A nanobody against a Moraxella atlantae thioesterase

The starting design is a 122-residue nanobody that lays its CDR3 along a strand of a thioesterase from Moraxella atlantae, with CDR2 against an acidic patch alongside. All structures and outcomes here are computed predictions, and none has been measured.

Target: MTTHHTIPDQTLSAQTLSHPVLQDYDVIYPQIVDWGDMDAFNHVNNVVYYDYAQRARVYLLQLLGMFNQYNTTVVVASSCRFVRPVVFPDTLAIGIRITHIGTTSMTYSYHYVSQAQQEVVATAESVLVFVDRNGQKRPISDDERRDLMKYYQAPSHA

Starting nanobody: EVQLLESGGGEVQPGGSLRLSCAASGFTFSDNVMSWYRQAPGKQREWVSTIRKNGRTTYAESVKGRFTISRDNAKNTLYLQMSSLRAEDTAVYYCAKKNPIIIGASNEPESWGQGTLVTVKP

Co-folded model of the target and the binder:
């Protein structure tokens, strides 16, 4: 189906896609690093990593048919661990998965693998809740839960 | 050509156990993520369990603690050990070869077996 976002030109290399960390992910979002994403310290600004995560999540929600006015979610927490600075030019392979599905909430987890560096450069986590038309938290429906389970991957160890 | 052949289904009493197998050919089994799905009469196909190339496993909440997915890469065989079976586990169980989705790229569709019927008596 048509997407609202310009899909990045490329092409993640076979070497990047074979990175061991990415083998834990069913969905990979290629994110081009723009030169305008860098700050005065000549690295991608830390805040931009959160925008990259949001973009990957929007595409996952579109795959689920959940990016619409009837499946409204709000972010209640986000975190990012910055492992290696990212510099233009680069393309990031961002693996995204759901690691928790609660009564009203879900947790997304991300790994950012740099094509230029062939390394994990960041990890992130987002906690979202479903809300009704009044902005109040609501339970995830049975149909929504079934669909979210397509991309759910519980932590391997308790 | 990918081929996935499920076996091991049958009738079982509540609380009983079954072990399903899926013989795989036509692809490099050890390089692929494998899953089990099931479809009960009149219902949509639902995900049951996944095992990754590195051996990591995940389970649907409804089967966690009762089902165990495993693989034997030397025999190109995927397994599902089912225990503490309940009437709601009655379904046709399907083996699937899972392909990652790379957004914006051409991706291969998932491959499915023909299924094996599991019936848990009332």
């Amino acid at each position: 189906m048509t997407t609202h976002h310009t899909i990045p030109d490329q092409t993640l290399s076979a070497q990047t896609l074979s990175h061991p960390v990415l083998q834990d992910y069913d969905v990979i979002y290629p994110q081009i690093v723009d030169w305008g994403d860098m700050d005065a310290f000549n690295h991608v600004n830390n805040v931009v990593y959160y925008d990259y995560a949001q973009r990957a999540r929007v595409y996952l929600l579109q795959l689920l048919g959940m990016f619409n006015q009837y499946n409204t979610t709000v972010v209640v927490a986000s975190s990012c661990r910055f492992v290696r600075p990212v510099v233009f030019p680069d393309t990031l392979a961002i693996g995204i998965r759901i690691t928790h599905i609660g009564t009203t909430s879900m947790t997304y987890s991300y790994h950012y693998v740099s094509q230029a560096q062939q390394e994990v450069v960041a990890t992130a986590e987002s906690v979202l809740v479903f809300v009704d038309r009044n902005g109040q938290k609501r339970p995830i429906s049975d149909d929504e839960r079934r669909d979210l389970m397509k991309y759910y991957q519980a932590p391997s160890h308790a | 050509e990918v081929q996935l052949l499920e076996s091991g289904g049958g009738e079982v009493q509540p609380g009983g156990s079954l072990r399903l197998s899926c013989a795989a050919s036509g692809f490099t089994f050890s390089d692929n993520v494998m899953s089990w799905y099931r479809q009960a009469p009149g219902k949509q196909r639902e995900w049951v369990s996944t095992i990754r190339k590195n051996g990591r496993t995940t389970y649907a909440e409804s089967v966690k603690g009762r089902f165990t997915i495993s693989r034997d890469n030397a025999k190109n065989t995927l397994y599902l050990q089912m225990s503490s079976l309940r009437a709601e586990d009655t379904a046709v169980y399907y083996c699937a070869k899972k392909n990652p989705i790379i957004i914006g790229a051409s991706n291969e569709p998932e491959s499915w077996g023909q299924g094996t019927l599991v019936t848990v008596k009332p």

Numbering runs sequentially along each chain and follows no antibody scheme. The binder's Ile101 and Ile103 pair backbone to backbone with the target's Asp26 to Ile28 stretch, while Ile102 rests on target Leu17 and Pro30. In CDR2, Arg52 forms a salt bridge with target Asp26, and framework Trp47 leans on target Met149.

The first mutant is K98R+S106P, both in CDR3. Lys98 lies against target Asp26, and Ser106 has no steady contact. Binding is predicted to be looser than for the parent sequence, meaning the best design so far. No reliable pose emerges, so the cause is unclear.

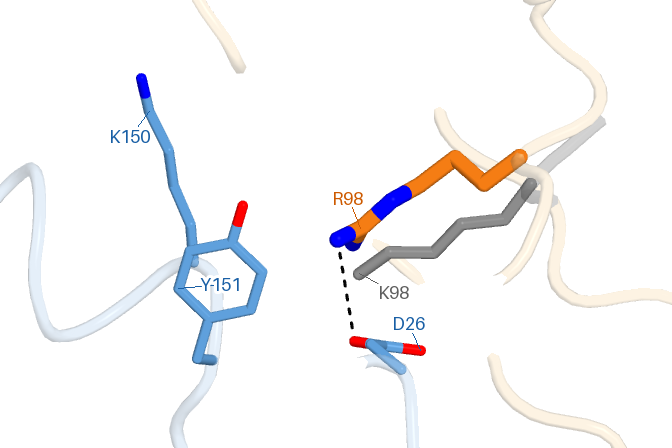
K98R near target Asp26, Lys150 and Tyr151, with the old side chain gray, the new one orange and target residues blue. In every panel, a dashed line is a polar contact in that particular model; the description keeps to bonds found in a majority of the models.

R52G+R56K alters CDR2. Besides its salt bridge, Arg52 touches target Asp24 and hydrogen-bonds to Gln153, while Arg56 only grazes target Asp24 and Ser156. In the model, the pair strongly disfavors binding and leaves no dependable pose. Losing the positive charge facing Asp26 is a plausible cause.

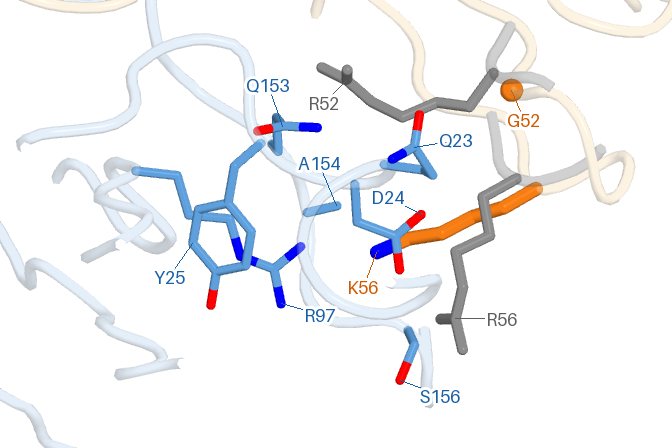
R52G+R56K near target Asp24, Gln153 and Ser156.

I101L+G104E changes Ile101, whose side chain meets target Leu63 and Tyr151, and Gly104, which has no regular partner. This binder is expected to bind far less avidly than the parent sequence. It cannot be placed with confidence, and either altered branching or lost glycine flexibility might be responsible.

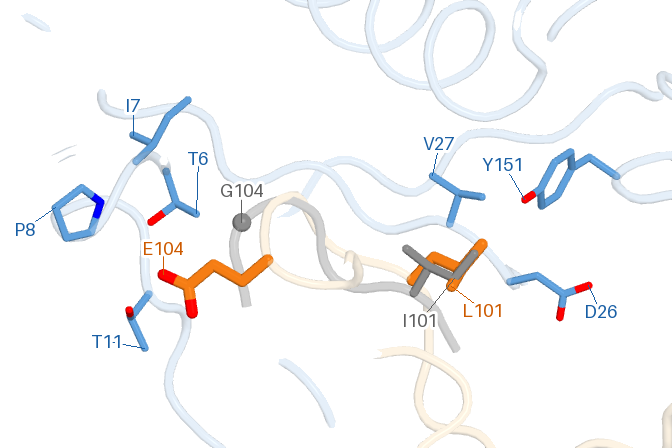
I101L+G104E near target Ile7, Asp26, Val27 and Tyr151.

I101M+I102V varies Ile101 again, along with the isoleucine on target Leu17 and Pro30. Predicted affinity falls. Val102 keeps both contacts, and Met101 keeps the backbone pairing but trades target Tyr151 for Val27. Binder Arg52 loses its hydrogen bond to Gln153, and Lys98 leaves Asp26, suggesting that small changes here shift the neighboring contacts.

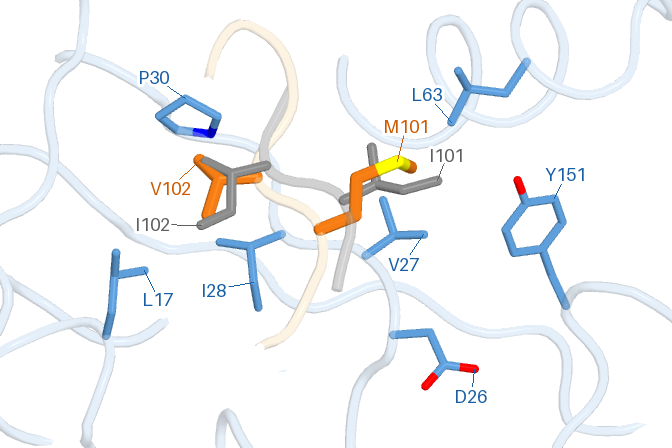
I101M+I102V among target Leu17, Val27, Pro30 and Leu63.

N54S+I102T replaces Asn54, which hydrogen-bonds to target Asp24, and Ile102 on its nonpolar patch. The change is predicted to hurt badly, and the pose becomes uncertain. Threonine's hydroxyl may suit that patch poorly, though the shorter Ser54 could also matter.

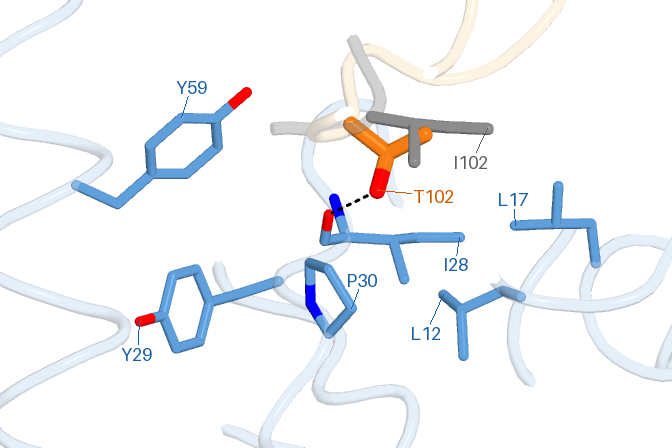
I102T near target Leu17, Ile28 and Pro30.

R52L+I101V changes two partners of target Asp26, one through its side chain and one through its backbone. The mutant is modelled as a much weaker binder, with no convincing pose. Leucine cannot form the salt bridge, and valine may fall short of target Leu63.

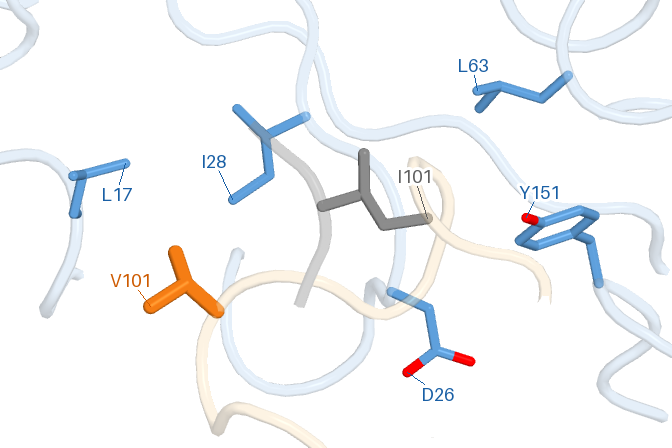
I101V laid onto the earlier design's pose, near target Asp26, Leu63 and Tyr151.

N54R+I103L alters the hydrogen-bond partner of target Asp24 and the isoleucine lying on target Val27, Tyr29 and Tyr59. Predicted binding is far looser, and the placement is unresolved. Leucine is similarly hydrophobic, so shape may matter at 103, but the bulk of Arg54 is another candidate.

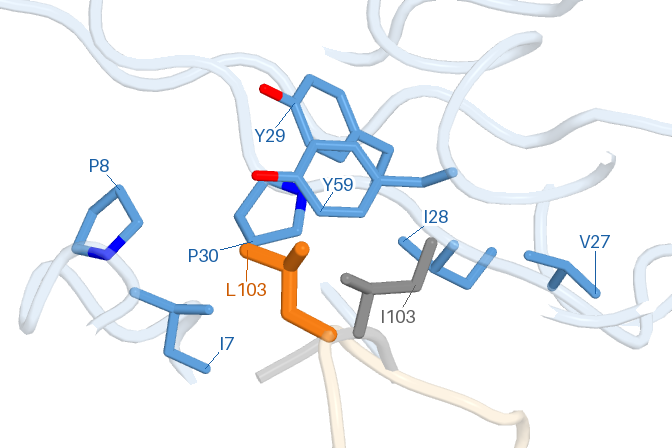
I103L near target Val27, Tyr29 and Tyr59.

P100G+G104A flanks the three isoleucines. Pro100 touches target Asp26, while Gly104 makes no lasting contact. Together, the mutations strongly disfavor computed binding, and no clear pose results. Adding backbone freedom at one end and restricting it at the other may distort the pairing segment.

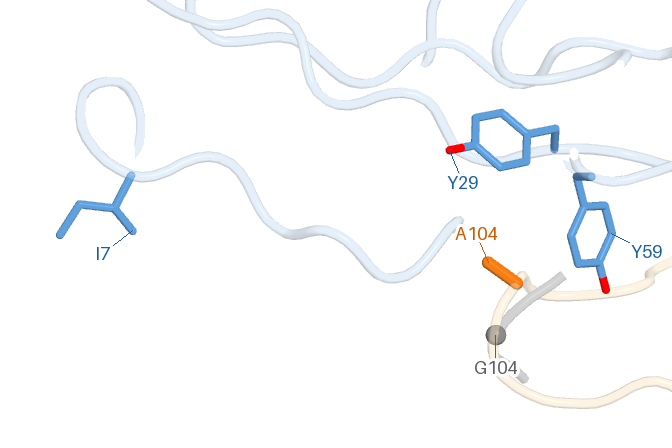
G104A near target Ile7, Tyr29 and Tyr59.

R52M+I101L revisits the arginine bridging to target Asp26 and the isoleucine on target Leu63 and Tyr151. The binder is expected to hold on much less avidly, and its position is uncertain. Methionine has much of arginine's length without its charge, which may be the trouble, although Leu101 could contribute.

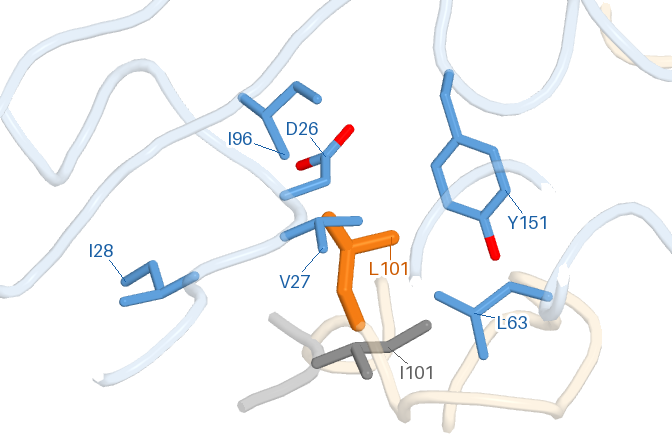
I101L laid onto the earlier design's pose, near target Val27, Leu63 and Tyr151.

P100R+A105S replaces the proline against target Asp26 and an alanine with no steady contact. Predicted affinity rises, and this becomes the parent sequence. Arg100 hydrogen-bonds to the backbone of target Leu17 and Leu22 and lies along Tyr25, Asp26 and Ile28. Binder Lys98 gains a hydrogen bond to the target's Lys150 backbone, while Asn54 loses its bond to Asp24. Since Ser105 stays unengaged, arginine's reach to backbone carbonyls is the likelier explanation, though it is not tested alone.

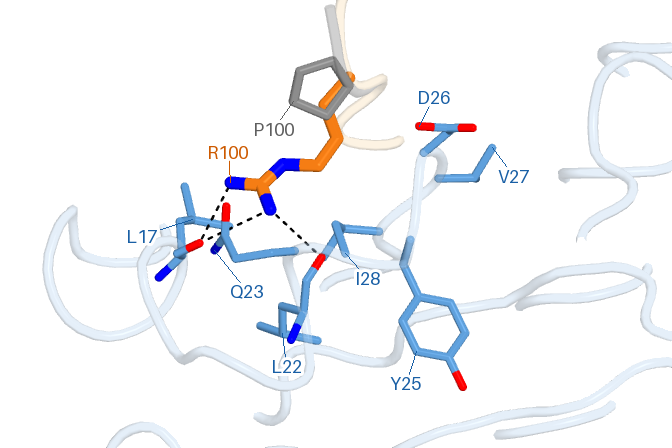
P100R near target Leu17, Leu22, Asp26 and Ile28.

K98R+E108D changes the lysine now touching target Asp26 and Lys150, plus a glutamate without a steady partner. The change is predicted to help, and both mutations are kept. Arg98 forms a salt bridge with Asp26 while retaining the Lys150 backbone bond, and Asp108 stays free. Framework Tyr37 and Trp47 gain contact with Lys150, Ile101 trades target Tyr151 for Tyr59, and Arg100 leaves target Tyr25. The broad guanidinium may span two partners better than lysine does. K98R was also in the unfavorable first mutant, so its surroundings probably matter.

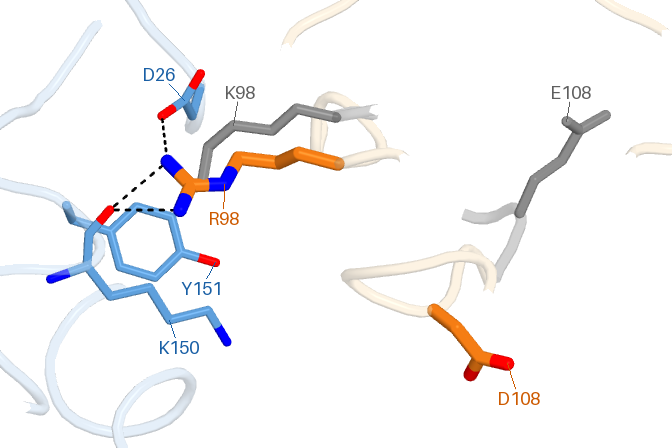
K98R+E108D near target Asp26, Lys150 and Tyr151.

D31S+S106P alters a CDR1 and a CDR3 residue, neither in regular contact with the target. The mutant is modelled as a stronger binder and becomes the parent sequence. Neither new residue engages the target, though binder Thr58 gains target Met149 and Tyr152, and Ile101 loses Tyr59. These contacts do not really explain the gain. Proline might stiffen a useful loop shape, but the first mutant also carried it, so any benefit would depend on context.

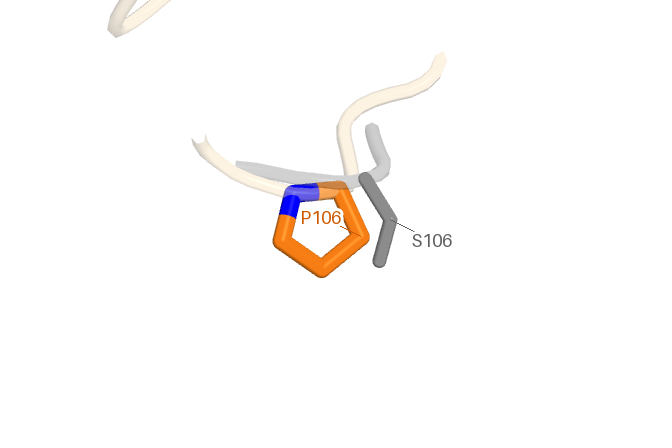
S106P, with no target residue close enough to be drawn.

T58Q+I103F changes Thr58, on target Met149 and Tyr152, and Ile103, now against target Val27, Ile28, Tyr29 and Tyr59. Binding is predicted to be far looser. Phe103 keeps the backbone pairing but shifts from Val27 and Ile28 toward Pro30, while Gln58 moves to target Gln153. Despite some new hydrogen bonds, the framework loses its packing on target Lys150 and a salt bridge from its Glu46 to target Arg146. Either larger side chain may be displacing the nanobody.

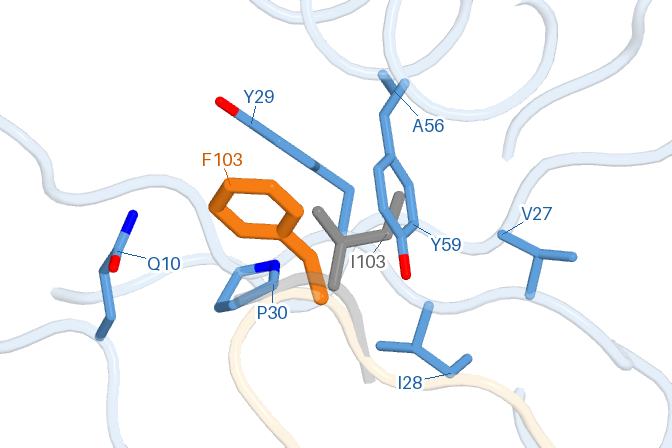
I103F near target Val27, Tyr29, Pro30 and Tyr59.

T58N+R100V replaces the same threonine and the arginine bonded to target Leu17 and Leu22. This pair appears in the model to disfavor binding strongly. Asn58 hydrogen-bonds to the backbone of target Tyr152, but Val100 touches only Ile28, which binder Ile102 no longer contacts. The loss of arginine's two hydrogen bonds is a likely contributor.

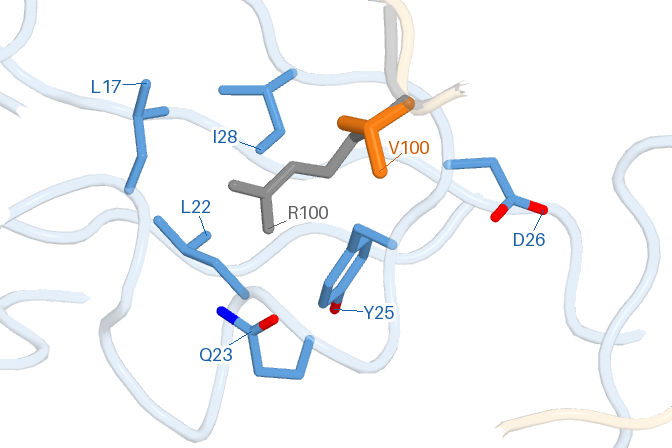
R100V near target Leu17, Leu22 and Ile28.

R98N+I103Y alters the arginine linking target Asp26 and Lys150 and the isoleucine seated on the target strand. The binder is expected to bind far less avidly. Asn98 makes no stable contact, and Tyr103 exchanges packing on target Val27 and Ile28 for Gln10 and Pro30. Binder Ile101 picks up Tyr59 and Tyr151, but the framework again lets go of Arg146 and Lys150. Lost charge and added bulk could both be at work.

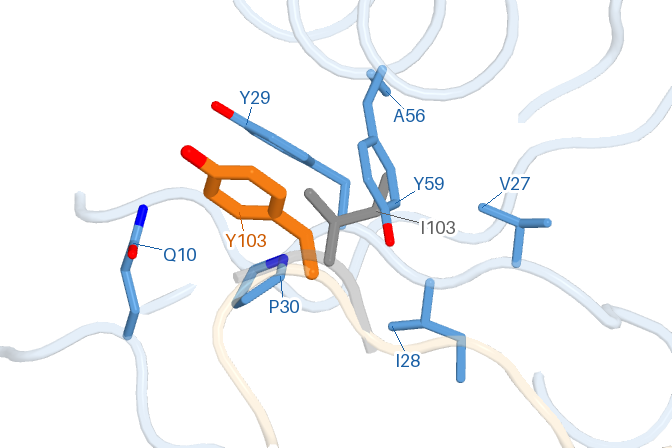
I103Y near target Gln10, Tyr29, Pro30 and Tyr59.

R52Y+I102P replaces Arg52, which meets target Asp26 and Gln153, and Ile102, on target Leu17, Ile28 and Pro30. Computed affinity drops sharply, with no trustworthy pose. Tyrosine cannot supply the salt bridge, and proline probably fits poorly in the middle of a strand-like segment.

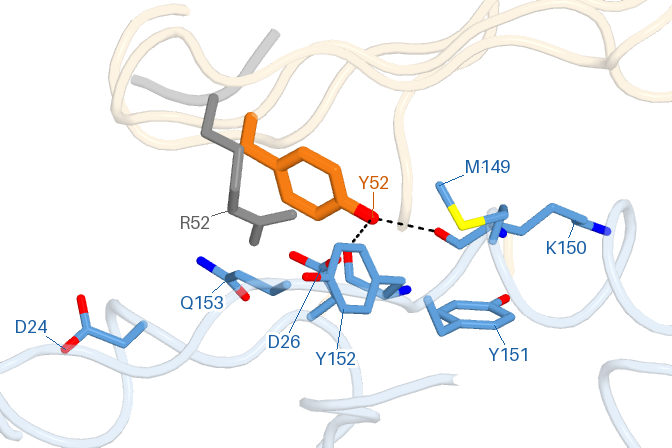
R52Y near target Asp24, Asp26 and Gln153.

I103W+E110I changes the isoleucine on the target strand and a glutamate that just brushes target Tyr151. The change is predicted to hurt greatly. Trp103 keeps its backbone pairing but, like the other aromatics, gives up packing on Val27 and Ile28. Ile110 reaches target Lys150, while binder Tyr37 loses that contact and Glu46 loses its salt bridge. The recurring pattern suggests that a ring is too bulky at 103.

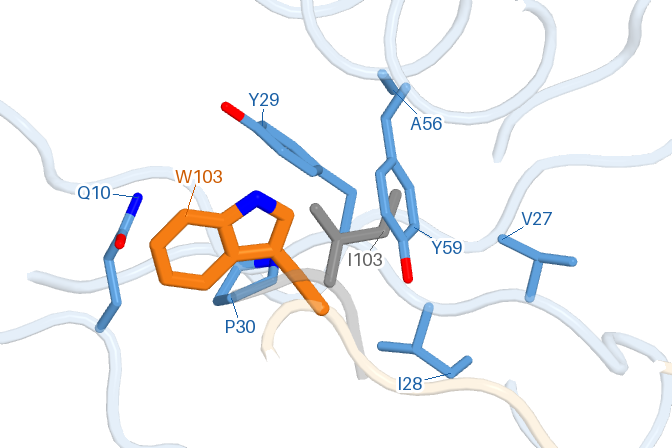
I103W near target Gln10, Val27, Tyr29 and Tyr59.

The best design carries D31S+K98R+P100R+A105S+S106P+E108D and is predicted to bind far better than the start, with a confidently modelled interface.

Final nanobody: EVQLLESGGGEVQPGGSLRLSCAASGFTFSSNVMSWYRQAPGKQREWVSTIRKNGRTTYAESVKGRFTISRDNAKNTLYLQMSSLRAEDTAVYYCAKRNRIIIGSPNDPESWGQGTLVTVKP

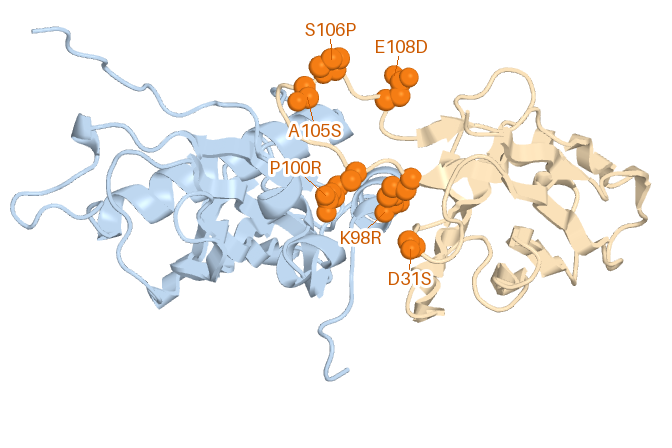
The final complex, with the target pale blue, the binder pale orange and side chains that differ from the start as orange spheres.

The predictions favor a binder that pairs its CDR3 backbone with target Asp26 and Ile28 and covers the adjacent nonpolar surface with isoleucines at 101, 102 and 103. They favor arginines at binder positions 52 and 98 around Asp26, and another at 100 reaching the backbone of target Leu17 and Leu22. Binder Tyr37, Glu46, Trp47 and the small Thr58 form a second patch against target Arg146, Met149, Lys150 and Tyr152.

Because the mutations all come in pairs, the effect of any single one is an inference. With that caution, the predictions argue against removing any of the three arginines, placing aromatics at 103, putting threonine or proline at 102, or enlarging residue 58. Even conservative replacements of the three isoleucines occur only in mutants predicted to bind less well.